# Side-chain swaps in a nanobody against a Microbacterium PadR regulator

The target is a PadR family transcriptional regulator from Microbacterium.

Target sequence: MRVAHTRLSGWPCGSRRDATEDLLRVGIFSLIRICPLFRVDVMKTPSPLQFTLLTALTGRTLHGYALVEEVSTLTGQRPGVATVYAALEKLLALGWIAQTQDEIVGGRLRRYYAISETGLHVLDLEAKALAQRARRAQFKLQQVRTAGAQA

Starting nanobody, numbered sequentially along the chain: EVQLLESGGGLVQPGGSLRLSCAASGRTFSIYIMGWFRQAPGKGREFVATIRWSRGRPYYGDSVKGRFTISRDNSKNTAYLQMNSLRAEDTAVYYCAADKDPFDDVQDESGVDYWGQGTQVTVSS

All structures and binding effects here are computed predictions, not measurements.

## Round 1: Q107L/G111E

With Q107L/G111E in CDR3, the modelled interaction gets much stronger. The binder's Q107 touched only target L109. Leucine lies against target I104, G107, R108 and L109, and forms a backbone hydrogen bond with G107. The binder's G111 merely grazed target R108, whereas glutamate makes a salt bridge and a backbone hydrogen bond to it.

Both swaps make chemical sense, putting a hydrophobic group on a hydrophobic strand surface and an acid beside an arginine, so neither gets sole credit. Although binder Y59 loses some contacts, this becomes the best design so far.

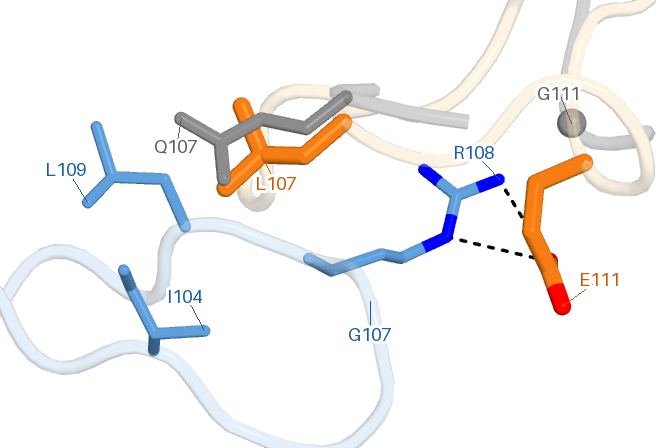
Q107L/G111E beside target I104, G107, R108 and L109, with old side chains in gray, new ones in orange and target residues in blue. These views use one predicted model apiece and draw its polar contacts as dashes; the discussion ignores those that don't recur across predictions.

## Round 2: R57V

R57V in CDR2 leaves predicted binding about the same. Arginine made a salt bridge with target D102 and hydrogen bonds involving the backbone at target T100 and R111. Valine simply rests against R111. Those polar contacts seem to be worth little, or the new packing offsets their loss. The swap is not kept.

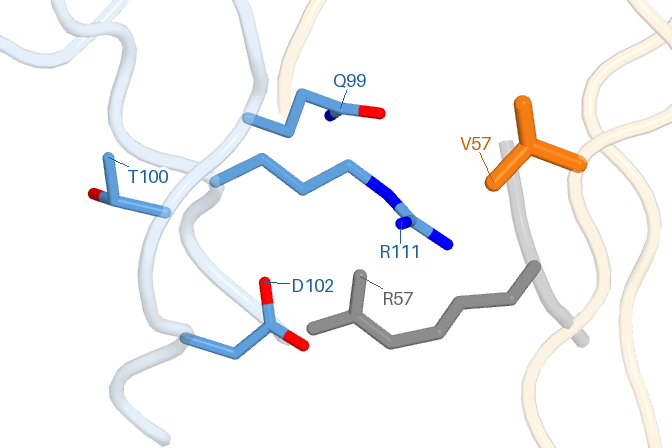
R57V with target Q99, T100, D102 and R111.

## Round 3: D101K/F103D

The CDR3 pair D101K/F103D gives a far poorer predicted binder and is dropped. No reliable pose emerges, so only the old contacts offer clues. Binder D101 hydrogen-bonded to target Y65 and paired with R108, which a lysine would probably repel. Binder F103 sat among target G64, Y65, V68, V81, V84, Y85 and L88, a largely hydrophobic pocket where a carboxylate would be costly to bury. Either swap could be responsible.

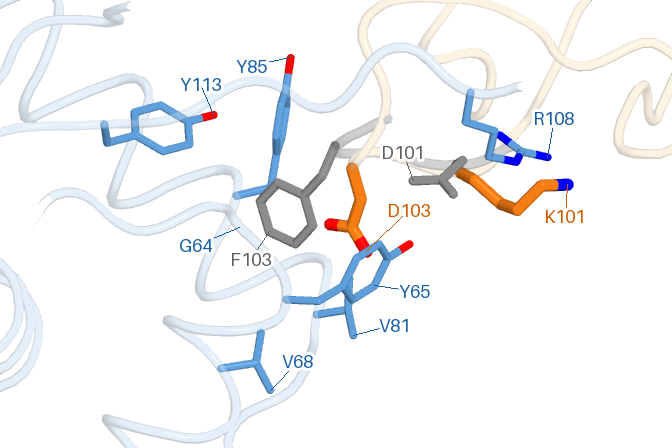
D101K/F103D laid onto the earlier pose, with target G64, Y65, V68, V81, Y85, R108 and Y113.

## Round 4: I33A/S54K

I33A/S54K is predicted to strengthen binding, and both swaps are carried forward. The contacts do not explain the gain. Binder position 33, in CDR1, has no consistent contact before or after. In CDR2, S54 hydrogen-bonded to target Y85 and E89, while lysine only brushes them, and a few CDR3 contacts with target R108 disappear too. A positive charge near E89 might help at a distance, but that is a guess.

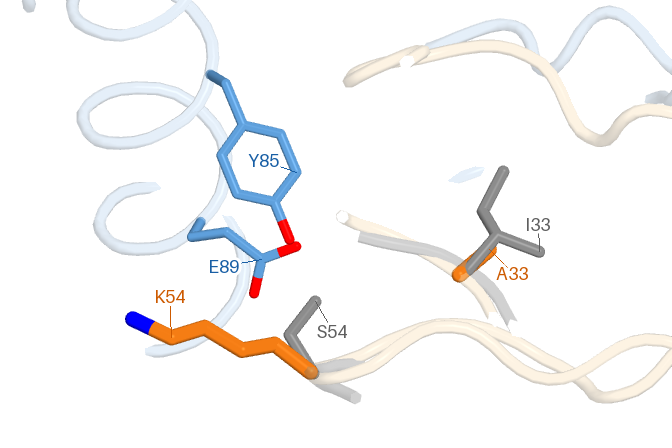
I33A/S54K with target Y85 and E89.

## Round 5: D104V/D105M

D104V/D105M is expected to reduce affinity sharply, so the best design so far stands. Binder D104 lay against target Y65, R108 and R110 and formed a salt bridge with R110. Binder D105 paired its backbone with target L109 and its charge with R111. The variant cannot be placed with confidence. Taking two CDR3 acids away from an arginine-rich strand is a plausible cause, though this round cannot separate them.

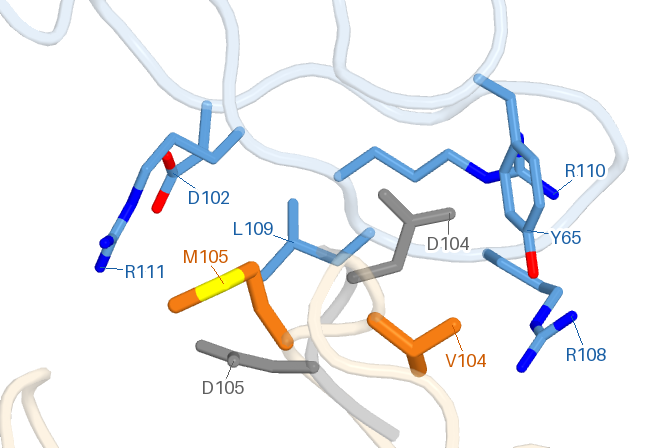
D104V/D105M with target Y65, D102, R108, L109, R110 and R111.

## Round 6: D105V

With D105V alone, the modelled interaction gets stronger, making this the best design so far. Valine gives up the salt bridge to target R111 but keeps the backbone hydrogen bond and packing with L109. Its branched, hydrophobic side chain favors an extended backbone and probably suits this strand pairing.

CDR2 also rearranges. Binder R52 gains a salt bridge to target D102 and a hydrogen bond to the L109 backbone, R55 pairs with target E89, and R57 lets go. Since binder position 105 needs no acid, round 5 more likely suffered from D104V or from methionine specifically.

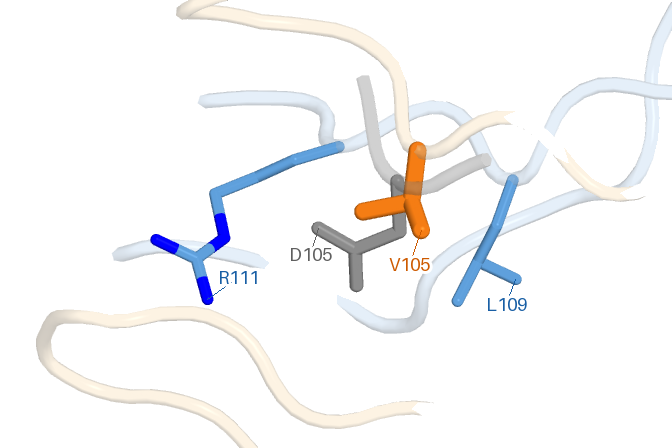
D105V with target L109 and R111.

## Round 7: Y32I/G56A

Y32I/G56A is predicted to weaken binding substantially and is discarded. In CDR1, isoleucine still touches target Y85, as tyrosine did. In CDR2, alanine loses glycine's slight contact with target R111, and the neighboring binder R55 loses its backbone hydrogen bonds to target Q99 and R111. Glycine may allow a loop shape that alanine resists, or the aromatic ring at position 32 may matter.

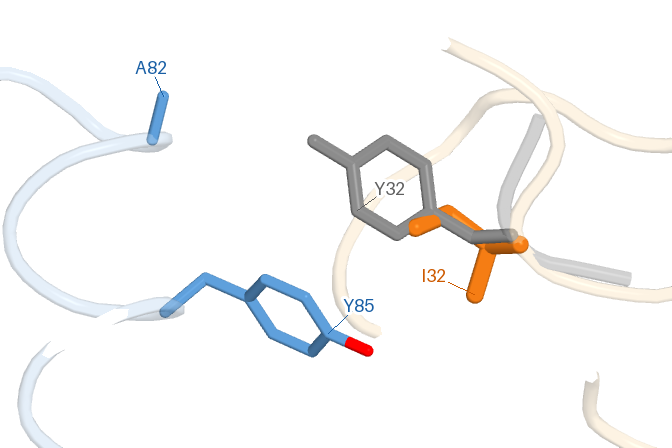
Y32I with target A82 and Y85.

## Round 8: R57V

Tried again on the updated design, R57V leaves expected affinity essentially unchanged. Binder R57 now has no lasting contact to lose, and valine only skims target R111. The position looks tolerant in both backgrounds. Arginine stays.

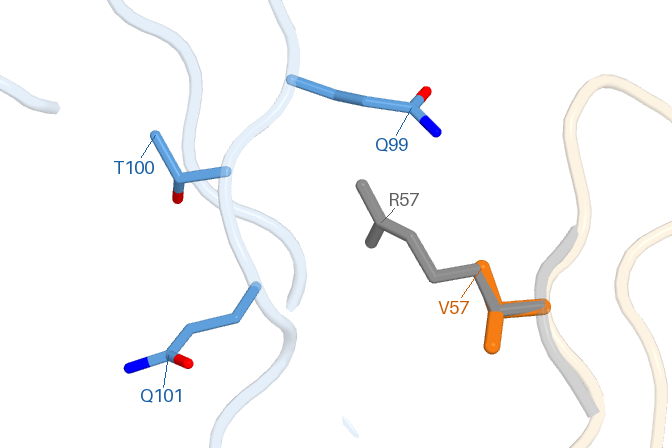
R57V with target Q99, T100 and Q101.

## Round 9: W53K

W53K in CDR2 makes a much poorer predicted binder and is not kept. Tryptophan had no regular contact with the target. Lysine reaches target Y85, but binder Y32 and P102 both lose their packing against that ring, and binder R55 loses its backbone hydrogen bond to target Q99. The tryptophan may brace the surrounding loops, which would make it important without touching the target itself.

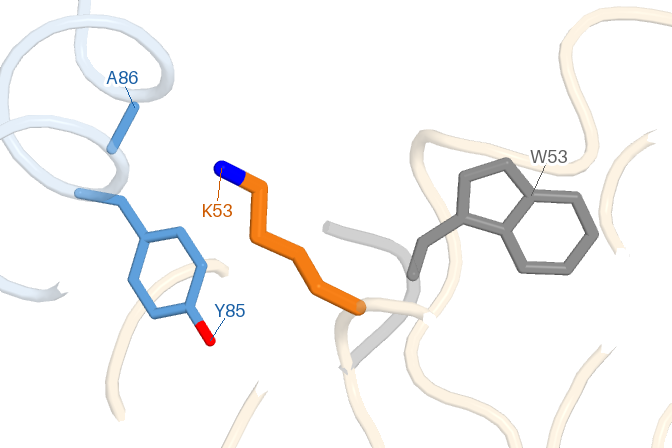
W53K, with the old binder laid onto the new pose, beside target Y85 and A86.

## Round 10: W53K/K100R

W53K/K100R is also expected to reduce affinity greatly, and both swaps are dropped. Neither original binder residue held a stable contact, and the variant has no dependable pose. W53K alone already caused a large loss, so all we learn about the conservative CDR3 swap is that it does not compensate.

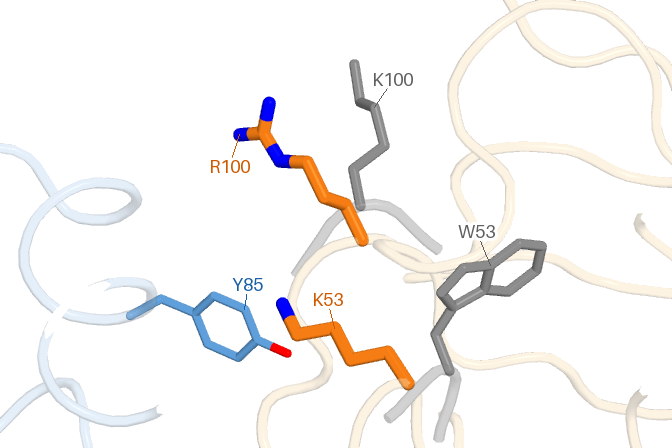
W53K/K100R laid onto the earlier pose, with target Y85.

## Round 11: R57K/F103M

R57K/F103M is about as good a predicted binder as the best design so far, which stays in place. Binder position 57 remains out of contact. Methionine touches the same target residues as F103 did: G64, Y65, V81, V84, Y85 and L88. This suggests that the pocket accepts a large, flexible hydrophobic side chain in place of an aromatic ring.

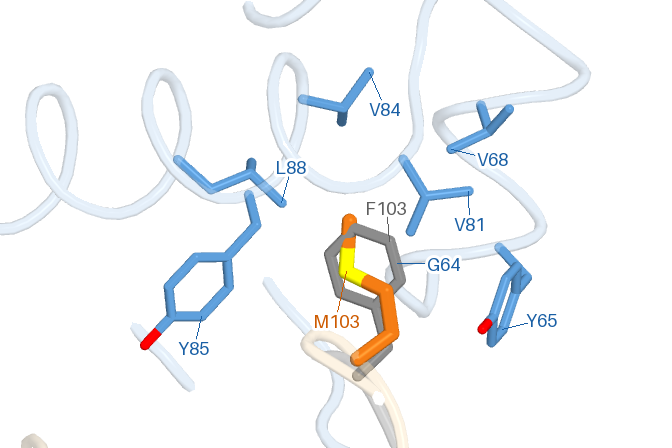
F103M with target G64, Y65, V68, V81, V84, Y85 and L88.

## Round 12: R52S/F103S

With R52S/F103S, the modelled interaction gets far weaker, and the pair is set aside. No trustworthy pose remains to inspect. Binder R52 bridged to target D102, hydrogen-bonded to the L109 backbone and lay against R111 despite their like charges. Serine is probably too short to do this, and at binder position 103 it would leave the pocket mostly empty. Both losses may contribute.

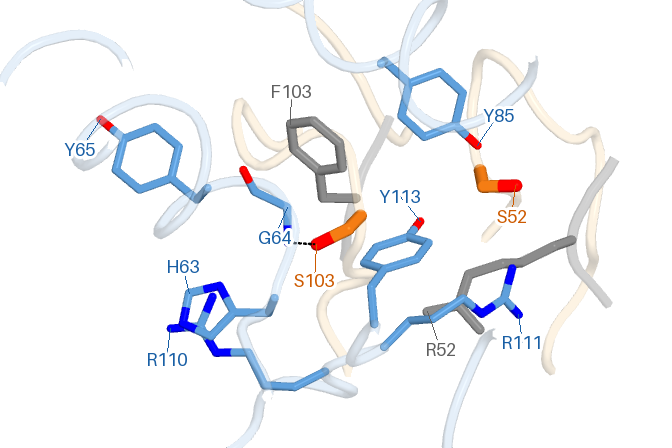
R52S/F103S with target H63, G64, Y65, Y85, R110, R111 and Y113.

## Round 13: F103N/E111Y

F103N/E111Y is predicted to weaken binding by a wide margin and is not adopted. Asparagine hydrogen-bonds to the backbone of target G64 and touches Y65, but loses phenylalanine's contacts with V81, V84, Y85 and L88. Tyrosine at binder position 111 leans on target R108 without glutamate's salt bridge. The new contacts appear to be a poor trade for a filled pocket and a charge pair.

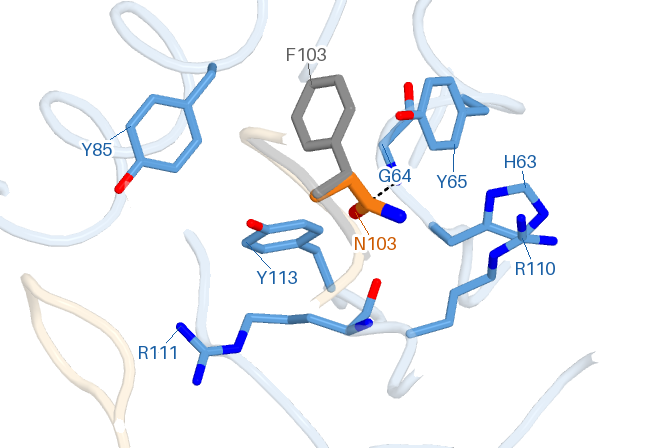
F103N with target H63, G64, Y65, Y85, R110, R111 and Y113.

## Round 14: D99N

D99N in CDR3 has no clear effect on predicted binding and is not kept. Binder D99 lost its salt bridge to target R108 in round 4, and neither it nor asparagine makes a persistent contact now. Its charge seems dispensable in this design.

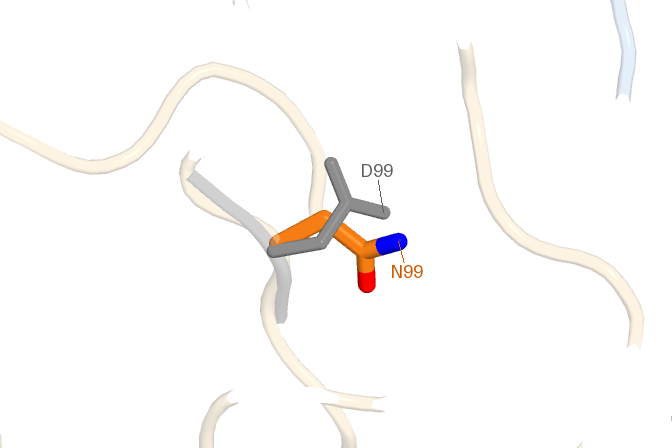
D99N, with no target residue close enough to be drawn.

## Round 15: R52Y/D104Y

The R52Y/D104Y variant is a much poorer predicted binder and goes no further. Both tyrosines touch the target, Y52 at L109 and R111, and Y104 at Y65, R108 and R110. However, the salt bridges to target D102 and R110 are gone, as are the hydrogen bonds to target L109 and Q99 made by binder R52 and R55. Packing apparently cannot replace these polar contacts, though the share of each swap is unknown.

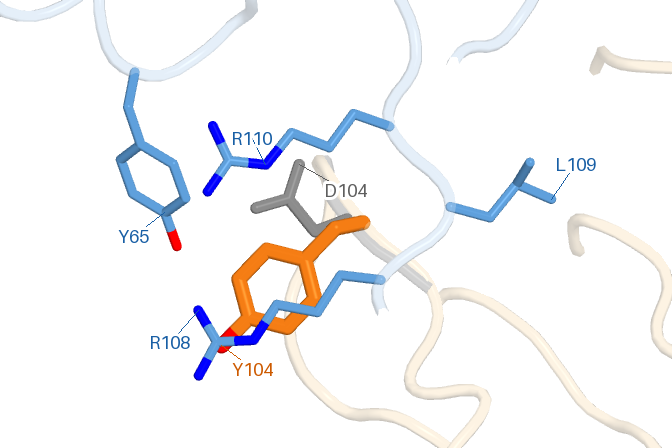
D104Y with target Y65, R108, L109 and R110.

## Round 16: K54R

K54R leaves the modelled interaction about as strong as before, so lysine stays. Arginine forms a salt bridge with target E89, whereas lysine only grazed target Y85, E89 and R111. Binder R55 already pairs with E89 in the best design so far, so a second partner may add little.

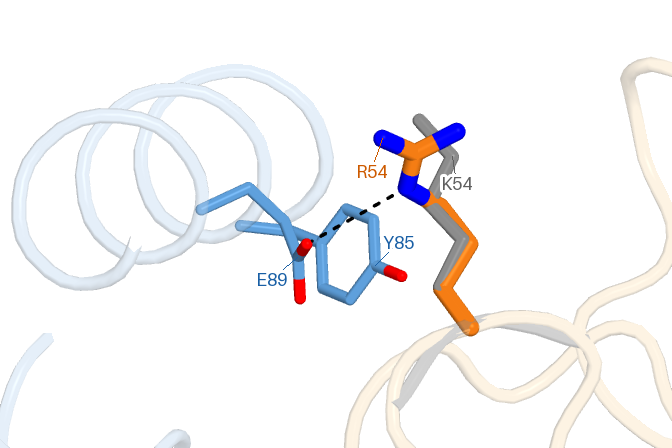
K54R with target Y85 and E89.

## Round 17: K54N/F103Y

K54N/F103Y is expected to reduce affinity markedly and is not carried forward. The model finds no convincing pose. Binder K54 made only glancing contacts, while F103 filled the hydrophobic pocket, where tyrosine's extra hydroxyl could be crowded or lack a partner. That makes F103Y a reasonable suspect, but losing the charge at position 54 could matter too.

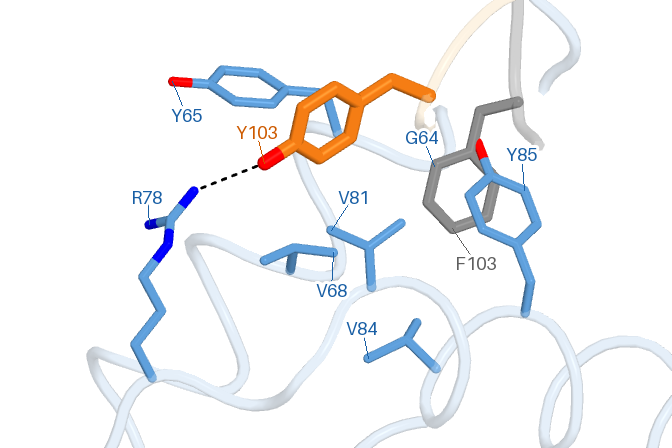
F103Y with target G64, Y65, V68, R78, V81, V84 and Y85.

## The final design and what the target wants

The best design overall comes from round 6 and carries I33A/S54K/D105V/Q107L/G111E. It is a far better predicted binder than the start, and its interface is modelled with confidence.

Final sequence: EVQLLESGGGLVQPGGSLRLSCAASGRTFSIYAMGWFRQAPGKGREFVATIRWKRGRPYYGDSVKGRFTISRDNSKNTAYLQMNSLRAEDTAVYYCAADKDPFDVVLDESEVDYWGQGTQVTVSS

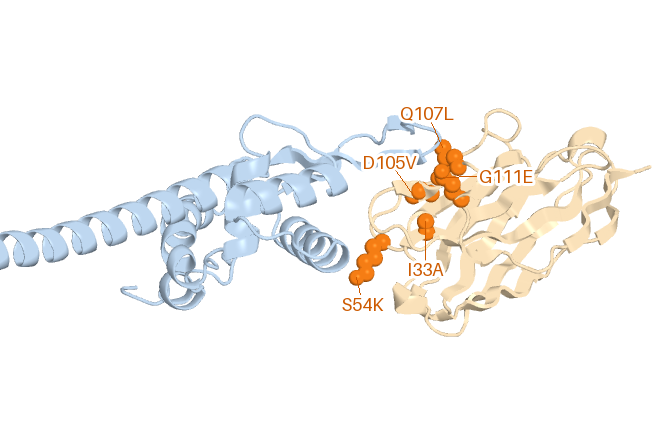
The final complex, with the target in pale blue, the binder in pale orange and side chains that differ from the start as orange spheres.

The predictions favor a CDR3 that grips two surfaces. On the target's helices, binder position 103 needs a large hydrophobic side chain, phenylalanine or methionine, with binder P102 and Y32 resting against target Y85. Along the target's strand, they favor hydrophobic V105 and L107 in the binder, whose backbones bond to target L109 and G107. Acids at binder positions 101, 104 and 111 complement target R108 and R110.

In CDR2, the models favor R52 and R55 opposite target D102 and E89. Binder position 54 takes lysine or arginine, and positions 57 and 99 tolerate the swaps tried.

The predictions argue against replacing binder W53 with lysine, even though the tryptophan makes no consistent contact. They also disfavor polar residues at binder position 103, removing the salt bridges at 52, 101, 104 or 111, and changing Y32 and G56 together, although these warnings all rest on paired swaps.